The target is an archaeal phosphatase of the HAD family. Its binding site spans helices and loops that mix acidic side chains with aromatic, nonpolar and basic ones.

Target sequence: MDAVCFDMDGVLVDSEDYWHPYEREQLLPLVGLEDLDLDEITGMNYREIYDYLDATYEIGTERAEFLGWYEETATSIYGEEVALLEGADELLAALRERGVTLALVSSSPHDWIDTVLDRFDLEFDAVVSADALEGPGKPESGVYEHAAERIGVDPADAVAVEDSVHGIESASRAGMHVVGFRHGAADETDRSRADYVADAPTDLREHLLARADGE

The starting design is a 92-residue minibinder: MYANVYVFYSEKEKEYIIPIVIYDGDEVKVYRLPLEEFLKDDKELVEEIIEMKKKGIKLSAGQIGFKGNRNDLEENKEFIKEAFRKQLEKSK

The predicted pose of the binder on its target:
């Protein structure tokens, strides 16, 4: 195992626990859509949410103002509220001691990624944002292929750590070994496309270190 | 040009809805259509989509490449249907 590519949201930080309440309790009321089912916008990125809502419901909010609310909220969520993966500092250090290259591969904008990295004093050999790349995002393989190229490894010699169906598919299509990360007993996401599913931070750590040690 | 295609159940309208967001350079075009009306030519696919959505399986078809000289939904309907079929196969 020459490298590990970590996803950010749902792997390094618990950001979804904060985004869904914000959208339901603050964003939608602000644009006069407090009765809108959150499922209607589920799966859209924040720029697409604006484009959809304004075209469909004529919300009257300027695009820059709406995106600004998301960006300010992202600063709070990532800069103040999220928790880091238990034992992340020790895991990253242990992988580096074994000569493993570390990449962060995220659908989030670079500014949001930087907020997490600065807050938790984290360093990666490469940081790849699908938001900054031309072409399709996850589940297409482009972001993981780009990450492997950036760090100079064959995808077959890399491991991706992902929590989402689209992220697991993206890394799998790139030819990486995929470790799915499950968020506890209530998490029913189908991660069967992963080569291994870690059920806890300690399980993730043990699996990755065993692979780094040639096991 | 590409499209993102979604599915949800509208409690207000009491039916399944397909949001479709099309990006054509700097232009954005949005459709919000009843699932059963949009795919009325393939009722078996409609039933499969509804069944999977009822099981709580997330269904979305992201970044479907559109062909042709226009962003006409009817001209590109078969690409949307094929994207959903692929999602349904992966969910089984």
């Amino acid at each position: 195992m020459d490298a590990v590519c970590f996803d950010m949201d749902g792997v390094l930080v618990d950001s979804e626990d904060y985004w869904h309440p914000y959208e339901r309790e603050q964003l939608l009321p602000l644009v006069g859509l407090e009765d809108l089912d959150l499922d209607e916008i589920t799966g859209m990125n924040y720029r697409e949410i604006y484009d959809y809502l304004d075209a469909t419901y004529e919300i009257g909010t300027e695009r820059a103002e709406f995106l600004g609310w998301y960006e300010e909220t992202a600063t709070s969520i990532y800069g103040e509220e999220v928790a880091l993966l238990e034992g992340a500092d020790e895991l990253l250090a242990a992988l580096r001691e074994r000569g493993v290259t570390l990449a962060l591969v995220s659908s989030s904008p670079h500014d949001w990624i930087d907020t997490v990295l600065d807050r938790f004093d984290l360093e990666f050999d490469a940081v790849v944002s699908a938001d900054a790349l031309e072409g399709p995002g996850k589940p297409e393989s482009g972001v993981y292929e780009h990450a492997a190229e950036r760090i100079g490894v064959d995808p077959a010699d890399a491991v991706a750590v992902e929590d989402s169906v689209h992220g697991i598919e993206s890394a799998s299509r790139a030819g990486m070994h995929v470790v799915g990360f499950r968020h506890g007993a209530a998490d029913e996401t189908d991660r069967s496309r992963a080569d291994y599913v870690a059920d806890a931070p300690t399980d993730l750590r043990e699996h990755l270190l065993a692979r780094a040690d040639g096991e | 040009m590409y499209a993102n295609v979604y599915v949800f159940y509208s409690e207000k309208e009491k039916e399944y809805i397909i949001p479709i967001v099309i990006y054509d350079g700097d232009e954005v075009k949005v459709y919000r259509l009843p699932l059963e009306e949009f795919l009325k030519d393939d009722k078996e696919l409609v039933e499969e989509i509804i069944e999977m959505k009822k099981k709580g399986i997330k269904l979305s078809a992201g970044q479907i490449g559109f062909k042709g000289n226009r962003n006409d939904l009817e001209e590109n309907k078969e690409f949307i249907k094929e994207a959903f079929r692929k999602q349904l196969e992966k969910s089984k």

Every structure and every effect on binding described here comes from computation, not from experiment. Each trial alters the running best and is compared with it, and all changes are in the binder.

Problem: Is the Y6->P + Q63->V variant a stronger binder?

Solution: No, it is predicted to be weaker. The binder's loop residue Y6 lies against target M44 and hydrogen-bonds to E48, while its strand residue Q63 touches target P136. Proline cannot supply that hydrogen bond, but the variant has no reliable placement, and neither change can be singled out.

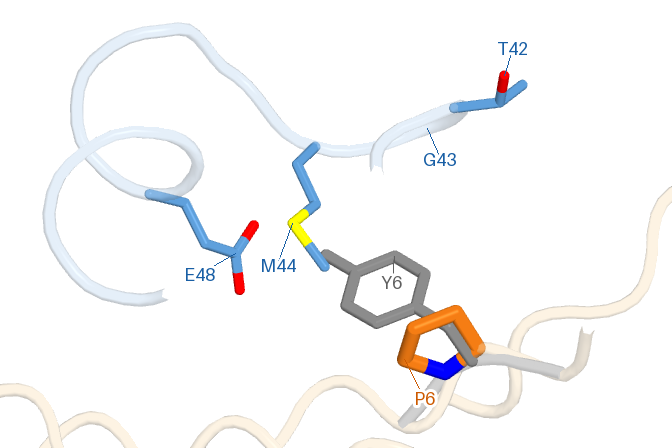
Y6->P is overlaid on the earlier pose near target M44 and E48, with the old side chain gray, the new one orange and target residues blue. Throughout, dashed lines are the polar contacts of just the one model drawn; the description keeps to bonds found in a majority of the models.

Problem: Should we worry about what N4->R + V21->Y does to binding?

Solution: Yes, predicted binding worsens sharply. On the binder's strands, N4 hydrogen-bonds to target E48, and V21 rests against target E48 and Y52. The larger replacements may crowd this patch, though their contacts remain uncertain.

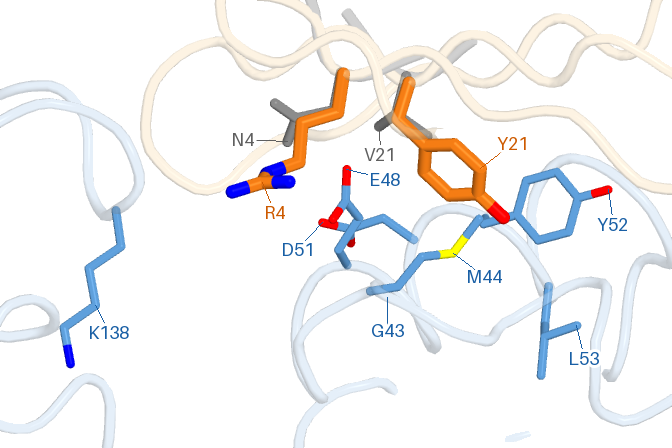
N4->R + V21->Y is overlaid on the earlier pose near target M44, E48, D51 and Y52.

Problem: What is Y23->A likely to do to binding?

Solution: Likely diminish it greatly. Binder Y23 reaches from a strand to hydrogen-bond with target D51. Alanine has neither the reach nor the hydroxyl, which may explain why no convincing complex emerges.

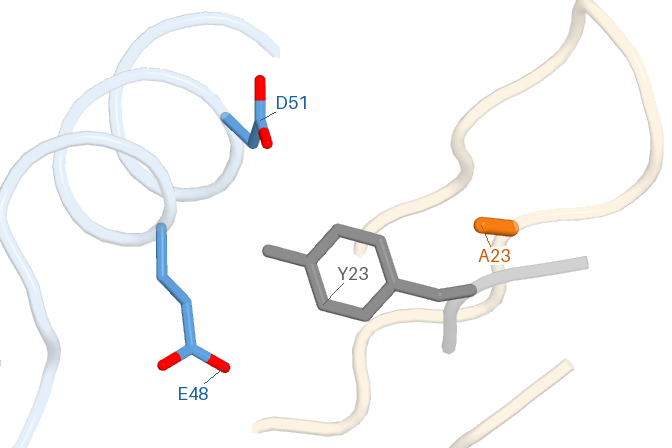
Y23->A is overlaid on the earlier pose beside target E48 and D51.

Problem: Does K58->E make a stronger binder?

Solution: Yes, it is predicted to be stronger. The lysine, in a binder loop, has no steady partner, whereas glutamate touches target H166 and hydrogen-bonds to it. A carboxylate can accept a hydrogen bond from histidine, plausibly anchoring the loop. The change joins the running best.

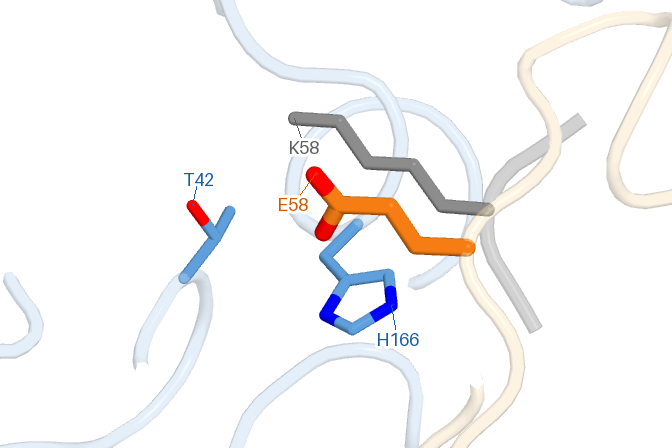
K58->E is shown with target T42 and H166, the old binder overlaid on the new pose.

Problem: Should we worry about what F8->Y + V28->Y does to binding?

Solution: Yes, binding is predicted to become far weaker. Binder F8 lies against target D39 and E40, and binder V28 against target D51. Both strand positions gain bulk and a hydroxyl, but without a dependable model of the complex, this trial cannot separate their effects.

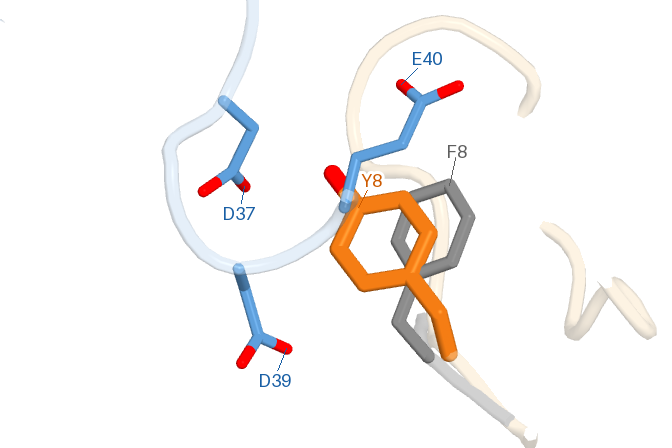
F8->Y is overlaid on the earlier pose near target D37, D39 and E40.

Problem: What is E58->D likely to do to binding?

Solution: Likely nothing. The shorter aspartate keeps the packing and hydrogen bond with target H166, and binder S60 gains a hydrogen bond to that histidine. Either acid seems to serve, and the running best keeps E58.

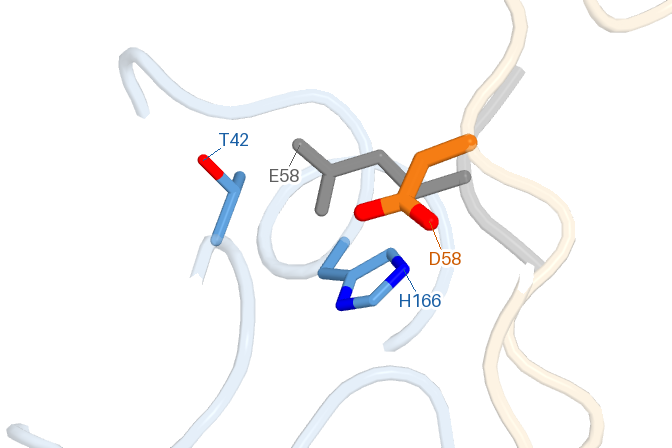
E58->D is shown beside target T42 and H166.

Problem: Is the F8->W + V21->A variant a stronger binder?

Solution: No, it is predicted to be much weaker. The binder ring facing target D39 and E40 grows, while the side chain against target Y52 shrinks. Crowding or lost packing could be responsible, but the variant cannot be placed reliably.

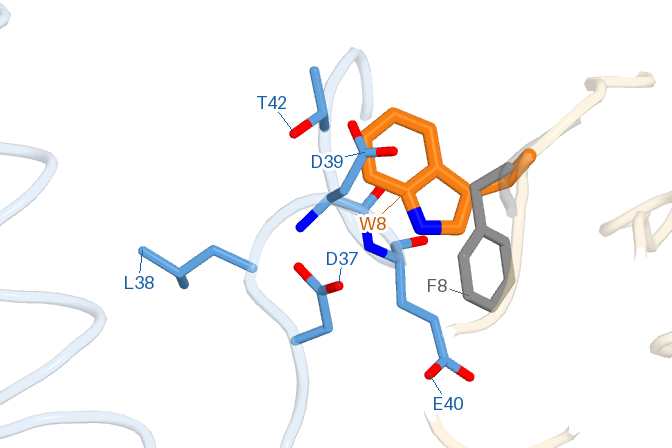
F8->W is overlaid on the earlier pose near target D39, E40 and T42.

Problem: Should we worry about what K90->F does to binding?

Solution: No, it is expected to enhance it. On a binder helix, K90 holds its positive charge close to that of target R173. Phenylalanine instead settles against target I168, E169, S172 and R193, keeping the backbone hydrogen bond to R193. Relieved repulsion and broader packing probably both help. Binder Q87 also gains a hydrogen bond to target H166 as binder E58 loses its own. F90 is carried forward.

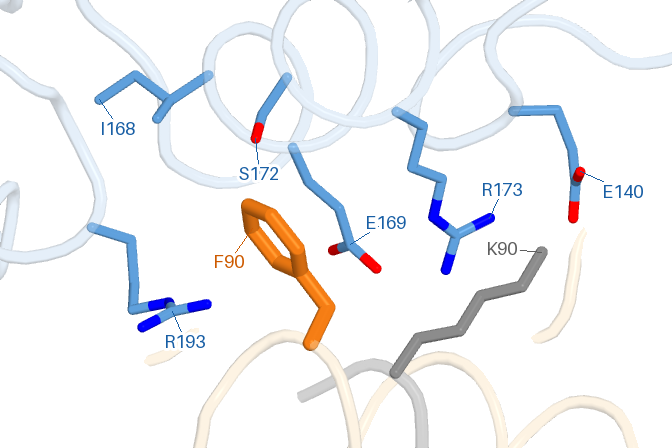
K90->F is shown among target I168, E169, S172, R173 and R193.

Problem: What is F8->Y alone likely to do to binding?

Solution: Likely diminish it. Tyrosine still lies against target D39 and E40 and adds a hydrogen bond to E40, but binder R32 loses its hydrogen bond to target Y57. Since R32 also pairs with E40, the hydroxyl may disturb an existing network. A new hydrogen bond need not be a net gain.

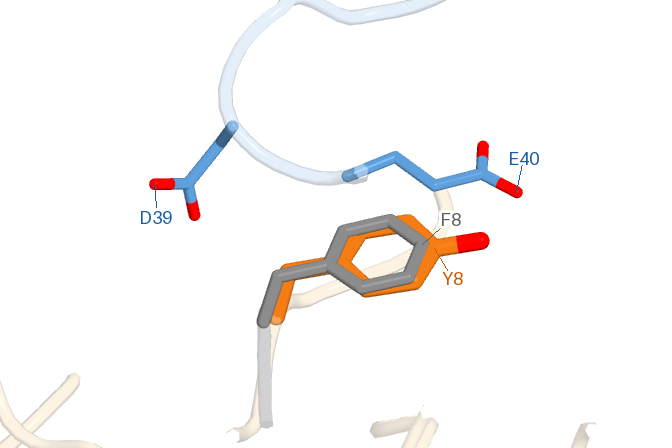
F8->Y is shown against target D39 and E40.

Problem: Does Y6->L + R32->H make a stronger binder?

Solution: No, predicted binding is far weaker. From its strand, binder R32 forms a salt bridge with target E40 and hydrogen-bonds to Y52 and Y57. Histidine is shorter and mostly neutral, and leucine cannot reproduce binder Y6's hydrogen bond to target E48. Lost polar contacts are a plausible cause, though the new arrangement is unresolved.

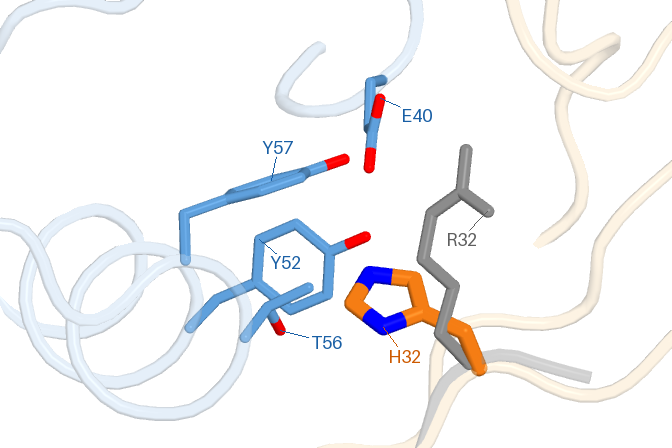
R32->H is overlaid on the earlier pose near target E40, Y52, T56 and Y57.

Problem: Should we worry about what V21->L + S91->L does to binding?

Solution: No, predicted binding improves. Binder position 21 shifts its packing from target Y52 to E48, while helix position 91 only grazes target R193 before, and V165 and R193 after. Elsewhere, binder Y2 meets target G135 and P136, and binder E58 hydrogen-bonds to the backbone of target G43. Binder R32 and Q63 let go of target Y57 and P136, respectively. The interface may be resettling, so neither leucine takes sole credit. Both enter the running best.

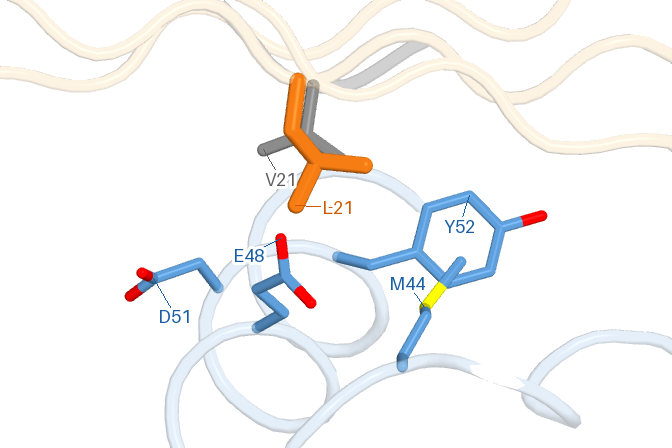
V21->L is shown with target M44, E48, D51 and Y52.

Problem: What is F90->N likely to do to binding?

Solution: Likely diminish it. The small, polar asparagine holds none of the ring's contacts with target I168, E169, S172 and R193, suggesting that this patch rewards a broad side chain. Binder Y2 also leaves target G135 and P136, and renewed packing by binder L21 and Q63 apparently fails to compensate.

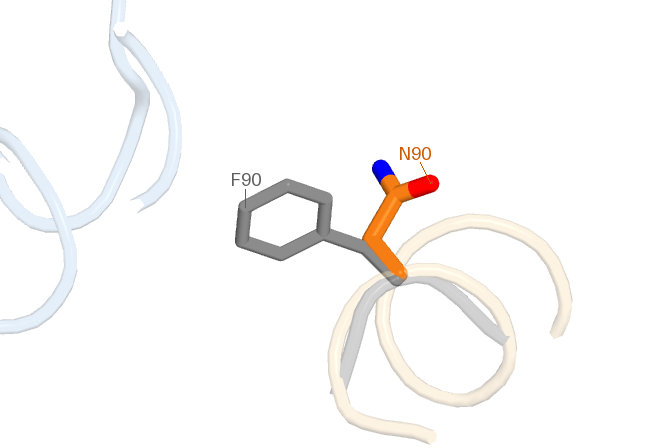
F90->N is shown with the old binder overlaid on the new pose and no target residue near enough to draw.

Problem: Is the Y6->L + F90->Y variant a stronger binder?

Solution: No, it is predicted to bind about as well. Binder L6 still covers target G43 and M44 but loses the hydrogen bond to E48, which binder Y2 now supplies. Binder Y90 keeps phenylalanine's contacts except target I168. Both changes seem tolerated, although opposing effects could cancel. The running best is unchanged.

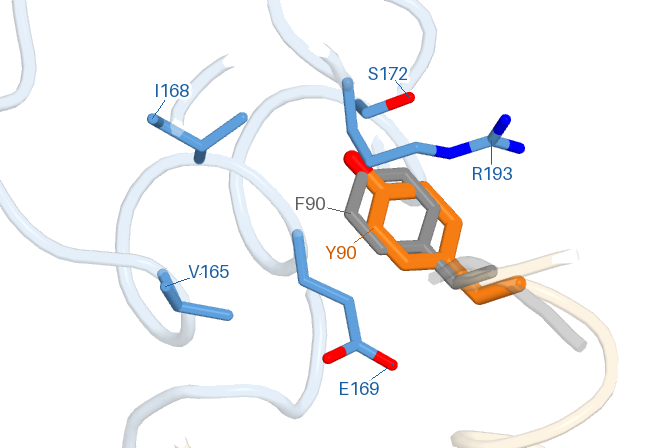
F90->Y is shown among target I168, E169, S172 and R193.

Problem: Should we worry about what P19->L does to binding?

Solution: Yes, binding is predicted to worsen. The binder's strand residue P19 touches target M44 and Y52, whereas leucine reaches only Y52. Binder E58 also loses its hydrogen bond to target G43. Proline's compact ring may fit this spot better.

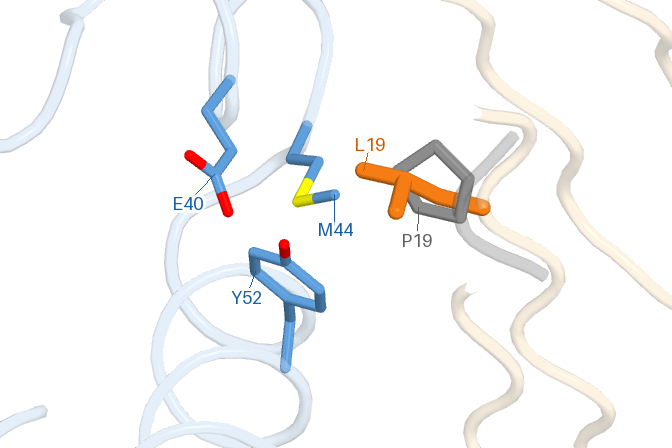
P19->L is shown with target E40, M44 and Y52.

Problem: What is F8->Y + R32->H likely to do to binding?

Solution: Likely diminish it severely. Binder H32 keeps the hydrogen bond to target Y52 and touches T56, but the salt bridge to E40 disappears. Binder Y8 hydrogen-bonds to that glutamate, while binder Y2 and P19 lose packing. F8->Y alone costs less in an earlier design, which suggests that losing arginine adds to the damage.

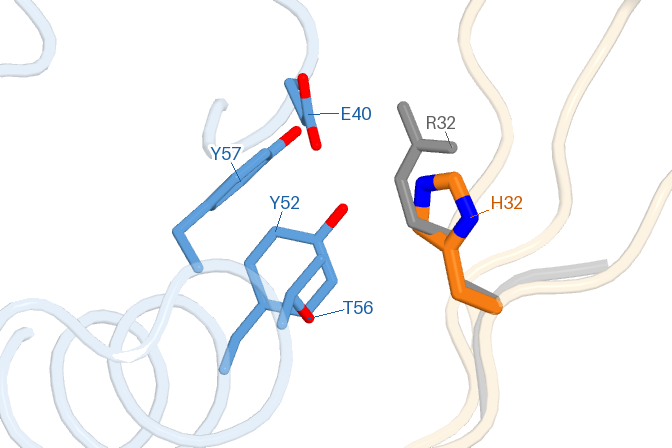
R32->H is shown with target E40, Y52, T56 and Y57.

Problem: Does Y23->R make a stronger binder?

Solution: No, it is predicted to be weaker. Arginine replaces the hydrogen bond to target D51 with a salt bridge, but gives up packing against target E48 and approaches the positive target R63. Those costs probably outweigh the new charge pair.

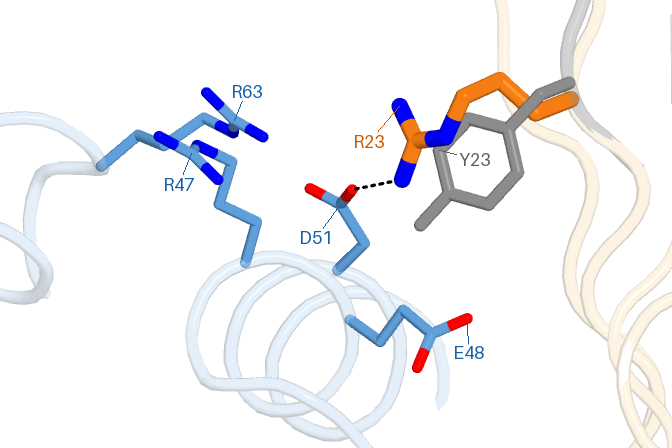
Y23->R is shown among target R47, E48, D51 and R63.

The best design overall carries V21->L + K58->E + K90->F + S91->L and is predicted to bind far better than the start.

Its sequence: MYANVYVFYSEKEKEYIIPILIYDGDEVKVYRLPLEEFLKDDKELVEEIIEMKKKGIELSAGQIGFKGNRNDLEENKEFIKEAFRKQLEFLK

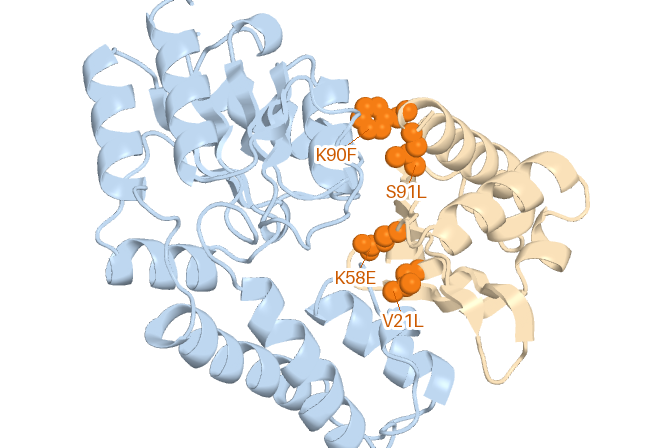
The whole final complex shows the target in pale blue, the binder in pale orange and the side chains that differ from the start as orange spheres.

What, then, does this target want? On the binder's strands, the predictions favor tyrosine at 23 for target E48 and D51, arginine at 32 for target E40 and Y52, and phenylalanine at 8 against target D39 and E40. They prefer compact proline at 19 against target M44 and Y52. Leucine at 21 is supported only together with leucine at 91.

Beyond the strands, they favor an acid at binder position 58 near target H166, and an aromatic ring at binder position 90 against target I168, E169, S172 and R193. They disfavor positive charge beside target R63 or R173, small side chains at binder positions 23 and 90, and an added hydroxyl at 8. Even on this acid-rich surface, a new polar contact must be weighed against the contacts it displaces.